Substitutions in a nanobody against a phage tail assembly chaperone

The target is a phage tail assembly chaperone from Paracoccaceae, or possibly one domain of it: MLKIIKNPTFKTSVRVFVPVDNGQTEQTFTVEFRALTRSEAASFDAVSAEGADEFLRRIVVGWEGAVDSDGDAFEYSAANLDTLIDIPFVRQALTTAYFSATSGVKAAKRGN

The starting nanobody, numbered sequentially along its chain, is: EVQLVESGGGLVQAGGSLRLSCVASGINVRESVLAWYRQPPGNERDWVATILGRGTFYADSVKGRFTVSRDNAKNTLYLQMNSLEPEDTATYYCWDMFNNIWGQGTLVTVSS

This is the structural model for those sequences.
């Protein structure tokens, strides 16, 4: 039996390579992504920084396991998403995880 | 039927350039979400670049060196690879997200 879900969601672990003294450290959190339809994907404008932000806002619909600098839960919200996508290594991690997950290919580790 | 055929791979010295082509049939590249992936020898397939609507997305390891584009009249996806490094050695695959179809791949070898 086929259940029609136009924009299904899926969860995946997102690997973030955070800059630290003398290198990077890997941190992870679980992100819930929204799959785009063909027409949404084809019409999407992600050339500008504003368009790339809009893409991320459309595909990220939740997360678990993020904490702020004090160790308190950094809960999913539109404002907190804007904070994350403003951080280059986080926005890149989200993008990499999305495209890796949608192809059935696991996200590659850096330097591997 | 949907087919993707990659070409343009070969042997190139570090610092060199190559342009890969992926000729599509059975789909319109204008209306598709298309991507490049690569599989280094003995490793898993990694995401390289995606063209989605009018936007392009790149893995960190290739940003600034690789450019994905398409020619709708020739129904072809391109990957322009500049400033090649030995770490770019891999079989490069073209992928169509909505049909989940892969090409057969084209081998790129970058010598030091």
């Amino acid at each position: 039996m086929l259940k029609i879900i136009k924009n299904p969601t899926f969860k995946t672990s997102v690997r973030v390579f955070v800059p630290v003294d003398n290198g990077q450290t890997e941190q992870t959190f679980t992100v819930e992504f929204r799959a785009l339809t063909r027409s949404e994907a084809a019409s999407f404008d992600a050339v500008s920084a504003e368009g790339a932000d809009e893409f991320l806002r459309r595909i990220v619909v939740g997360w678990e396991g993020a904490v702020d600098s004090d160790g308190d839960a950094f809960e999913y919200s539109a404002a907190n998403l804007d904070t994350l996508i403003d951080i280059p290594f986080v926005r890149q991690a989200l993008t990499t995880a999305y495209f890796s997950a949608t192809s059935g290919v696991k996200a590659a580790k850096r330097g591997n | 039927e949907v087919q993707l055929v990659e070409s343009g791979g070969g042997l190139v010295q570090a610092g060199g350039s190559l342009r890969l082509s992926c000729v599509a049939s059975g789909i319109n590249v204008r209306e598709s979400v298309l991507a490049w992936y690569r599989q280094p020898p003995g490793n898993e397939r990694d995401w390289v670049a995606t063209i989605l609507g009018r936007g392009t997305f790149y893995a960190d390891s290739v940003k600034g060196r690789f450019t994905v584009s398409r020619d709708n009249a020739k129904n072809t996806l391109y990957l322009q690879m500049n400033s090649l490094e030995p770490e770019d050695t891999a079989t490069y695959y073209c992928w169509d997200m909505f049909n989940n179809i892969w090409g057969q791949g084209t081998l790129v070898t970058v010598s030091s």

All structures and binding outcomes here are computed predictions, untested by experiment.

The first candidate makes R54G, F57Y and Y58S in the nanobody's CDR2 loop. Arg54 shares a backbone hydrogen bond with target Phe44 and rests on target Asp45. Phe57 lies against target Phe55, Thr95 and Phe99, and Tyr58's backbone bonds to target Gln92. What's the likely effect? Likely a large loss in binding. No reliable complex emerges, so contacts cannot explain it. The start remains the parent sequence, the best so far, on which each candidate is built.

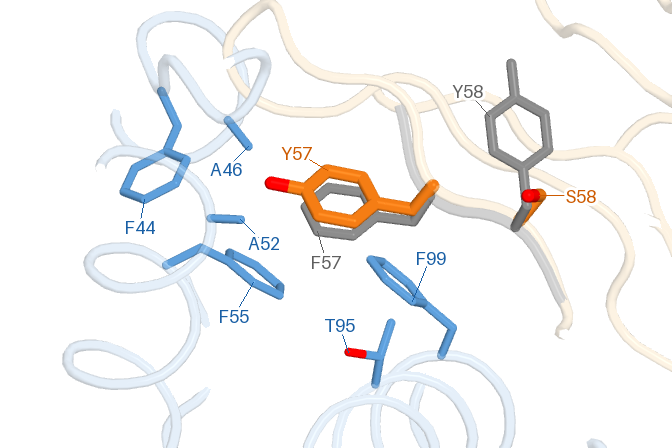
F57Y and Y58S are overlaid on the parent's pose near target Phe55, Thr95 and Phe99, with old side chains gray, new ones orange and target residues blue. These views use one predicted model apiece and draw its polar contacts as dashes; only those that persist from model to model count as bonds in the text.

Next come G53D, Y58K and N99Q. Gly53 and Tyr58 bond through their backbones to target Ala41 and Gln92, respectively, while Asn99 has no stable partner. Is this candidate predicted to bind more or less avidly than the parent sequence? Less avidly. Lys58 keeps its bond, but Asp53 only grazes target Ala42, and binder Leu52 leaves target Ala41 and Phe55. A side chain at 53 may displace the loop.

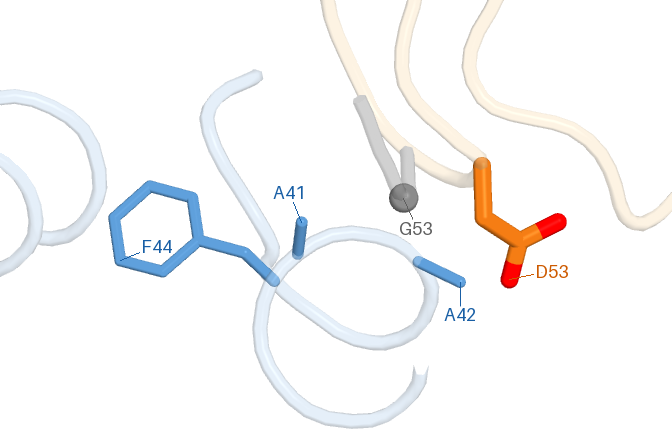
G53D is shown with target Ala41, Ala42 and Phe44.

Binder Val33 skims target Ala41, Thr50 rests on target Phe99, and Arg54 meets target Phe44 and Asp45. Do V33I, T50D and R54Y bring stronger predicted binding? No, it weakens greatly, with no dependable binding geometry. One possible cost is placing charged aspartate against an aromatic ring.

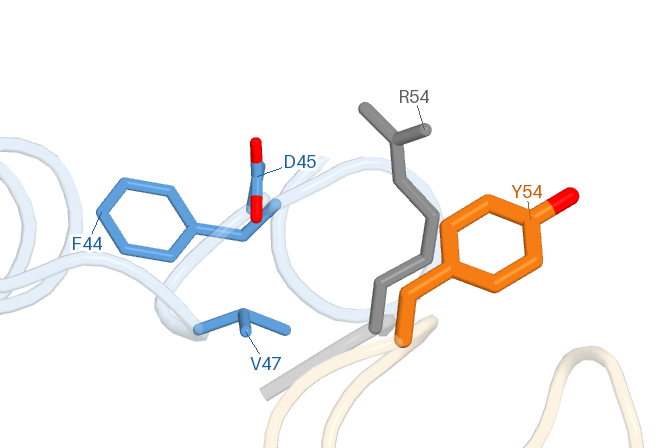
R54Y is overlaid on the parent's pose beside target Phe44, Asp45 and Val47.

Consider L52S, G53T and R54K. Leu52 nestles among target Ala41, Phe44, Phe55 and Phe99, while Gly53 and Arg54 bond to the target's backbone. What should we expect? Likely a steep loss in binding. The nanobody's placement is uncertain, though polar serine may be a poor match for that hydrophobic patch.

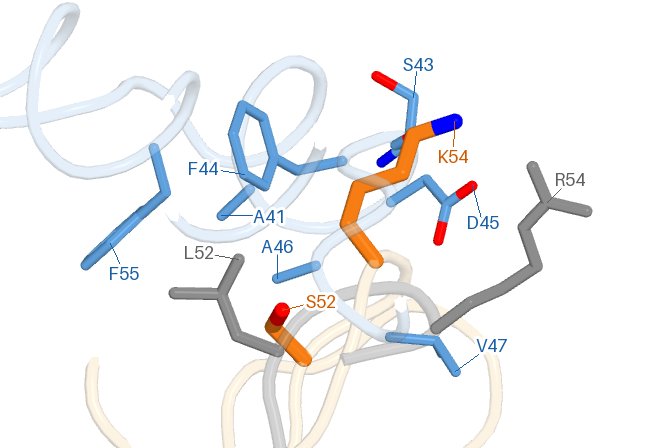
R54K and L52S are superimposed on the parent's pose near target Ala41, Phe44, Asp45 and Phe55.

Now take E31T, V33A and R54G. Glu31 brushes target Arg38 and Ala42, Val33 brushes target Ala41, and Arg54 holds target Phe44 and Asp45. Would you expect tighter or looser binding? Far looser, in the prediction. Glycine might make the loop too flexible, but there is no trustworthy structure to check.

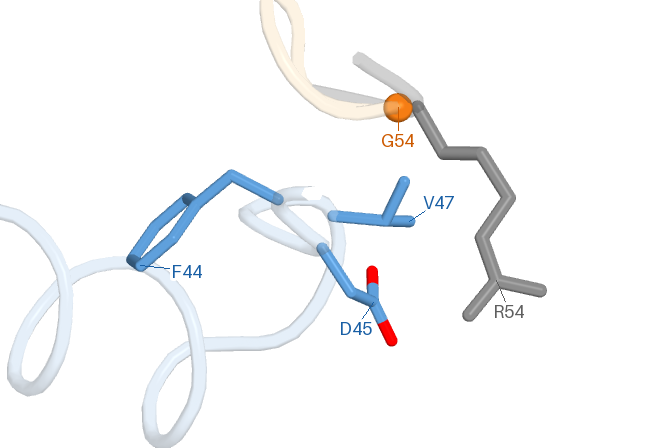
R54G is laid onto the parent's pose beside target Phe44, Asp45 and Val47.

Binder Leu52 and Phe57 both cover target Phe55 and Phe99, while Phe98 in CDR3 leans on target Thr37, Arg38 and Ala41. Do L52W, F57E and F98Y strengthen modelled binding? No, it falls sharply, and no convincing complex forms. Crowding at 52 and a buried charge at 57 are both plausible causes.

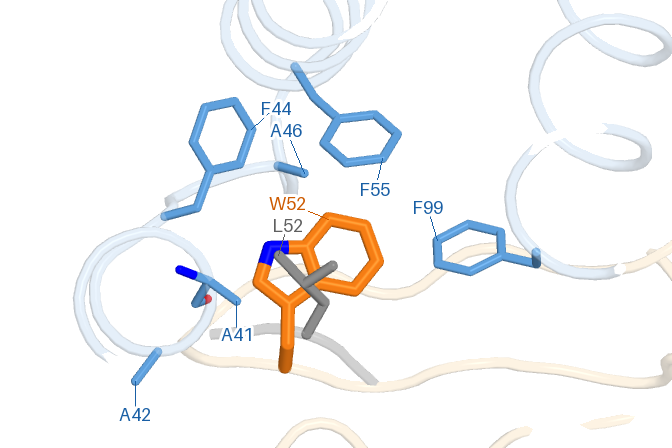
L52W is overlaid on the parent's pose among target Ala41, Phe44, Phe55 and Phe99.

What's the likely effect of T50I, R54Y and N99S, given that Thr50 touches target Phe99, Arg54 engages target Phe44 and Asp45, and Asn99 makes no lasting contact? Likely a large loss in binding. The arrangement is too uncertain to reveal why.

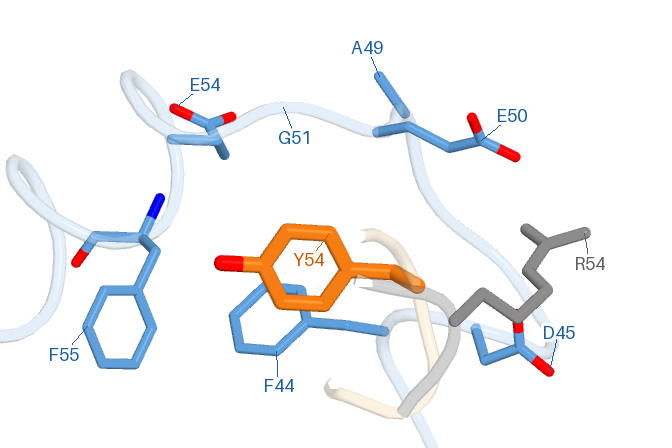
R54Y is shown with target Phe44, Asp45, Ala49 and Phe55.

With T50A, G53F and F98W, we alter Thr50's contact with target Phe99, Gly53's bond to target Ala41, and Phe98's seat on target Thr37, Arg38 and Ala41. Is predicted binding more or less avid? Less avid. Ala50 still reaches target Phe99, but Trp98 loses target Thr37, and Phe53 trades the backbone bond for packing on target Ala42. As in the G53D candidate, binder Arg54 shifts its bond from target Phe44 to Ala46, again suggesting a displaced loop.

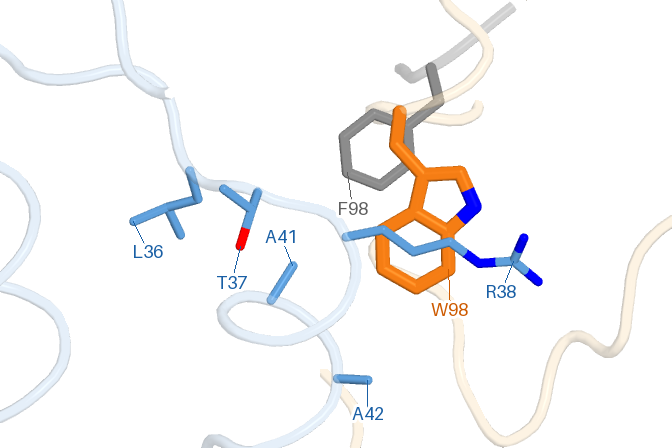
F98W is shown with target Thr37, Arg38 and Ala41.

Do T50S, Y58H and F98N improve computed binding, where Thr50 meets target Phe99, Tyr58 bonds to target Gln92, and Phe98 spans target Thr37, Arg38 and Ala41? No, it weakens. Ser50 keeps its contact, but His58 has no consistent partner and Asn98 retains only target Arg38. Either loss could contribute.

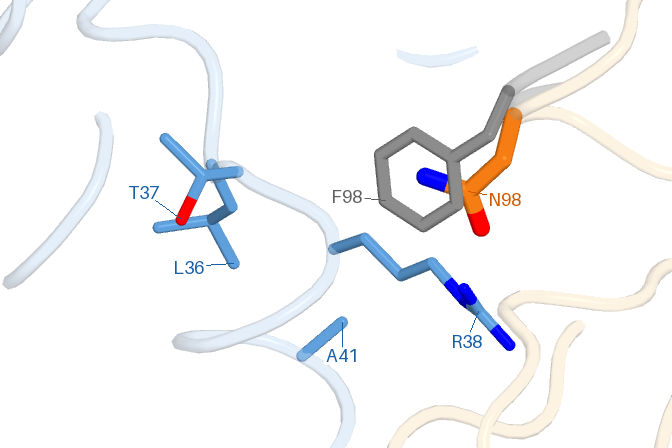
F98N is shown beside target Thr37, Arg38 and Ala41.

Turn to T50S, R54S and G55V. Thr50 sits on target Phe99, Arg54 meets target Phe44 and Asp45, and Gly55 only skims target Phe44 and Ala46. What's the likely effect? Likely a gain in binding. Ser50 keeps its packing, Ser54 makes only light contacts, and Val55 settles against target Gly51 and Ala52. The added nonpolar surface may outweigh the lost backbone bond, although no substitution is tested alone. All three enter the parent sequence.

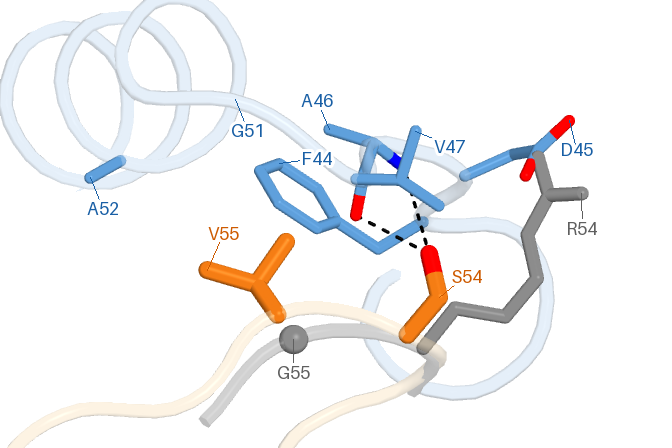
R54S and G55V are shown with target Phe44, Asp45, Gly51 and Ala52.

In this parent, Leu52 contacts target Ala41, Phe44 and Phe55, Gly53 grazes the first two, and Phe98 still covers target Thr37, Arg38 and Ala41. Should a candidate with L52D, G53L and F98Y bind more or less avidly? Much less avidly, by prediction. It finds no credible placement, perhaps because aspartate would have to shed its water in a hydrophobic site.

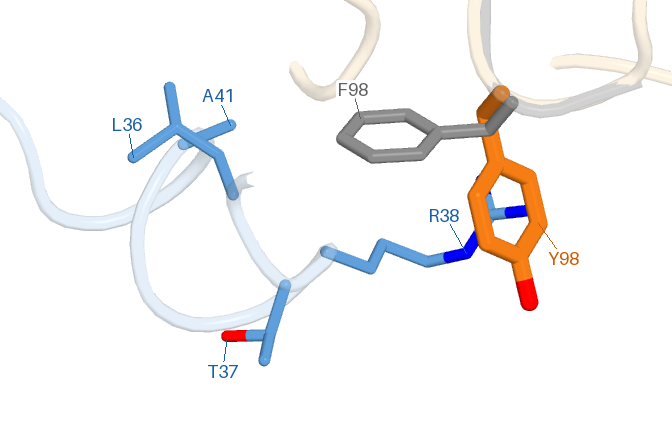
F98Y is superimposed on the parent's pose near target Thr37, Arg38 and Ala41.

Then come L52A, F57M and A59Q. Leu52 contacts target Ala41, Phe44 and Phe55; Phe57 covers target Ala52, Phe55, Thr95 and Phe99; and Ala59 brushes target Gln92. Does stronger binding result? Yes, stronger binding is predicted. Binder Ala52 retains target Phe55, Met57 keeps all four partners, and Gln59 stays peripheral. Binder Ser54 gains hydrogen bonds to the backbone of target Phe44, Asp45 and Ala49, although Val55 loses target Ala52 and Lys63 its bond to target Gln92. Smaller or more flexible side chains may let the loop seat better. All three substitutions are carried forward.

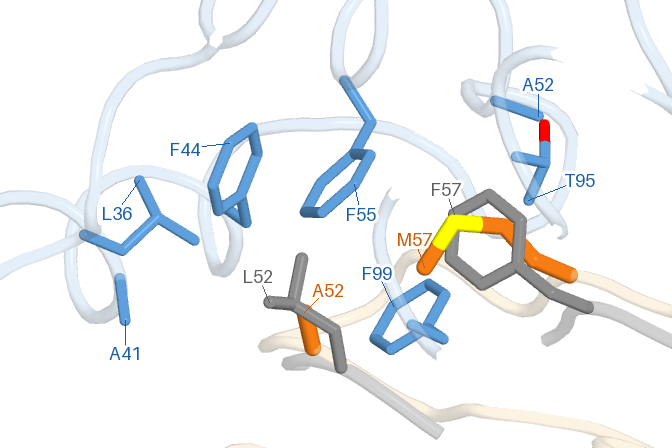
F57M and L52A are shown among target Phe44, Phe55, Thr95 and Phe99.

Besides those bonds from Ser54, the parent sequence has Thr56 bonded twice to target Ala49, and Phe98 on target Thr37, Arg38 and Ala41. What are S54N, T56M and F98D likely to do? Likely weaken binding greatly. Asn54 merely rests on target Asp45, Met56 disengages, and Asp98 keeps only target Arg38. Losing both hydrogen bonds and aromatic packing probably explains the drop.

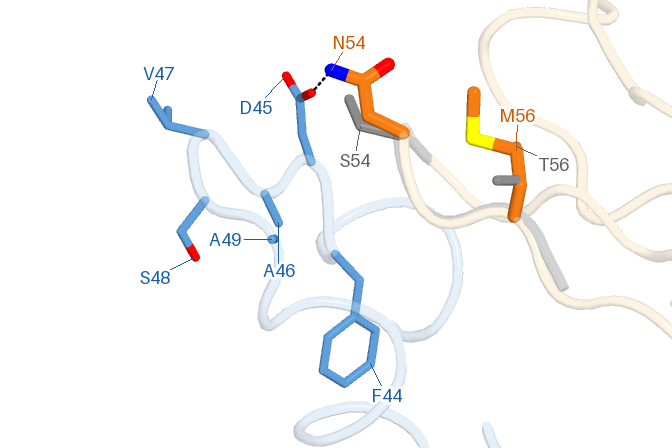
S54N and T56M are shown with target Phe44, Asp45 and Ala49.

Suppose we make T56I, M57K and F98D. Thr56 bonds to target Ala49, Met57 covers the patch around target Phe55 and Phe99, and Phe98 lies by target Arg38. Is modelled binding more or less avid? Far less avid, with no well-defined complex. Putting charges in place of two hydrophobic contacts may be costly.

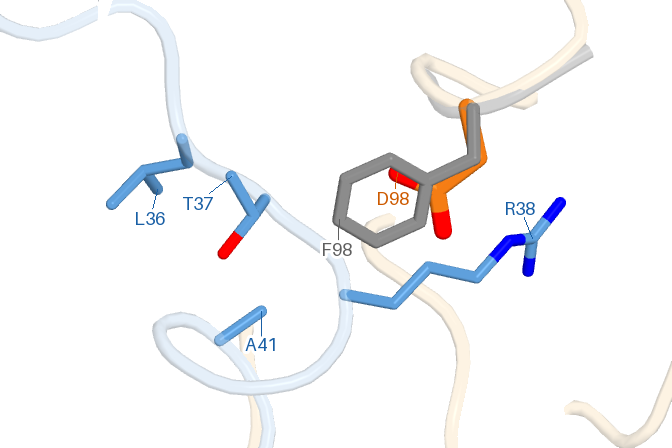
F98D is laid onto the parent's pose beside target Thr37, Arg38 and Ala41.

Binder Ala52 touches target Phe55, Gly53 skims target Ala41, Phe44 and Asp45, and Val55 fits against target Phe44, Val47 and Gly51. Do A52S, G53Y and V55L bring stronger predicted binding? No, it weakens severely. The pose is unreliable, so crowding by the larger side chains is only a guess.

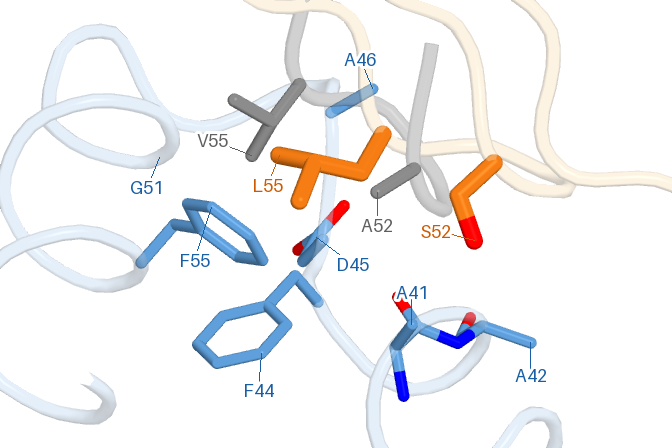
V55L and A52S are overlaid on the parent's pose near target Phe44, Gly51 and Phe55.

What's the likely effect of R30P, S50T and F98Q, where Arg30 grazes target Asp45, Ser50 meets target Phe99, and Phe98 covers target Thr37, Arg38 and Ala41? Likely a large loss in binding, with no secure placement. Since the starting nanobody accommodates Thr50, suspicion falls more on proline's rigid backbone or the missing ring.

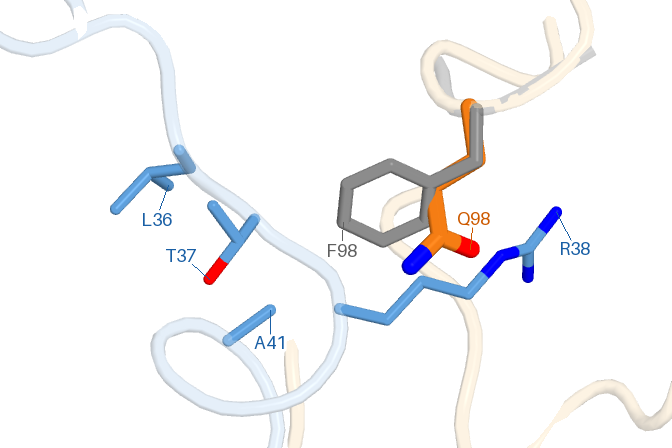
F98Q is superimposed on the parent's pose beside target Thr37, Arg38 and Ala41.

The best design overall carries T50S, L52A, R54S, G55V, F57M and A59Q. It is predicted to bind far better than the start, with moderate confidence in its interface. Its sequence is: EVQLVESGGGLVQAGGSLRLSCVASGINVRESVLAWYRQPPGNERDWVASIAGSVTMYQDSVKGRFTVSRDNAKNTLYLQMNSLEPEDTATYYCWDMFNNIWGQGTLVTVSS

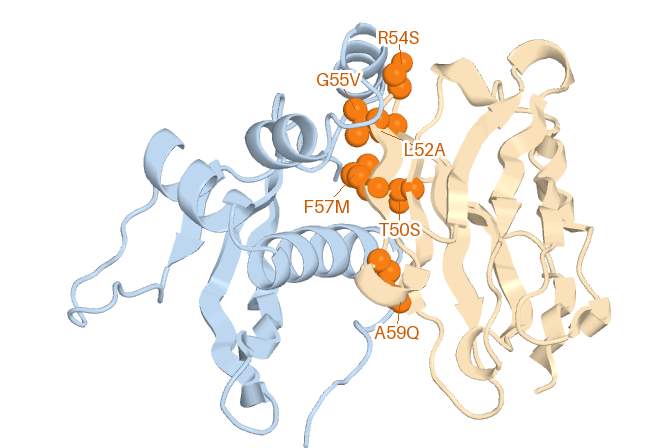
The whole final complex has the target in pale blue and the binder in pale orange, with side chains that differ from the start as orange spheres.

So what does this target want? The predictions favor a CDR2 with small Ser50 and Ala52 and flexible, nonpolar Met57 over target Phe55 and Phe99. They favor compact, hydrophobic Val55, flanked by the small hydroxyl residues Ser54 and Thr56, which bond to the target's backbone. They also favor keeping Gly53, and Phe98 against target Thr37, Arg38 and Ala41. The binder's aromatic Tyr37, Trp47, Trp95 and Trp102 carry much of the remaining interface, between target Thr95 and Val105, but are never varied.

Because substitutions always come in threes, each preference is an inference. With that caution, the predictions argue against charges at binder positions 50, 52 and 57, any side chain at 53, and replacing Phe98, even with another aromatic residue.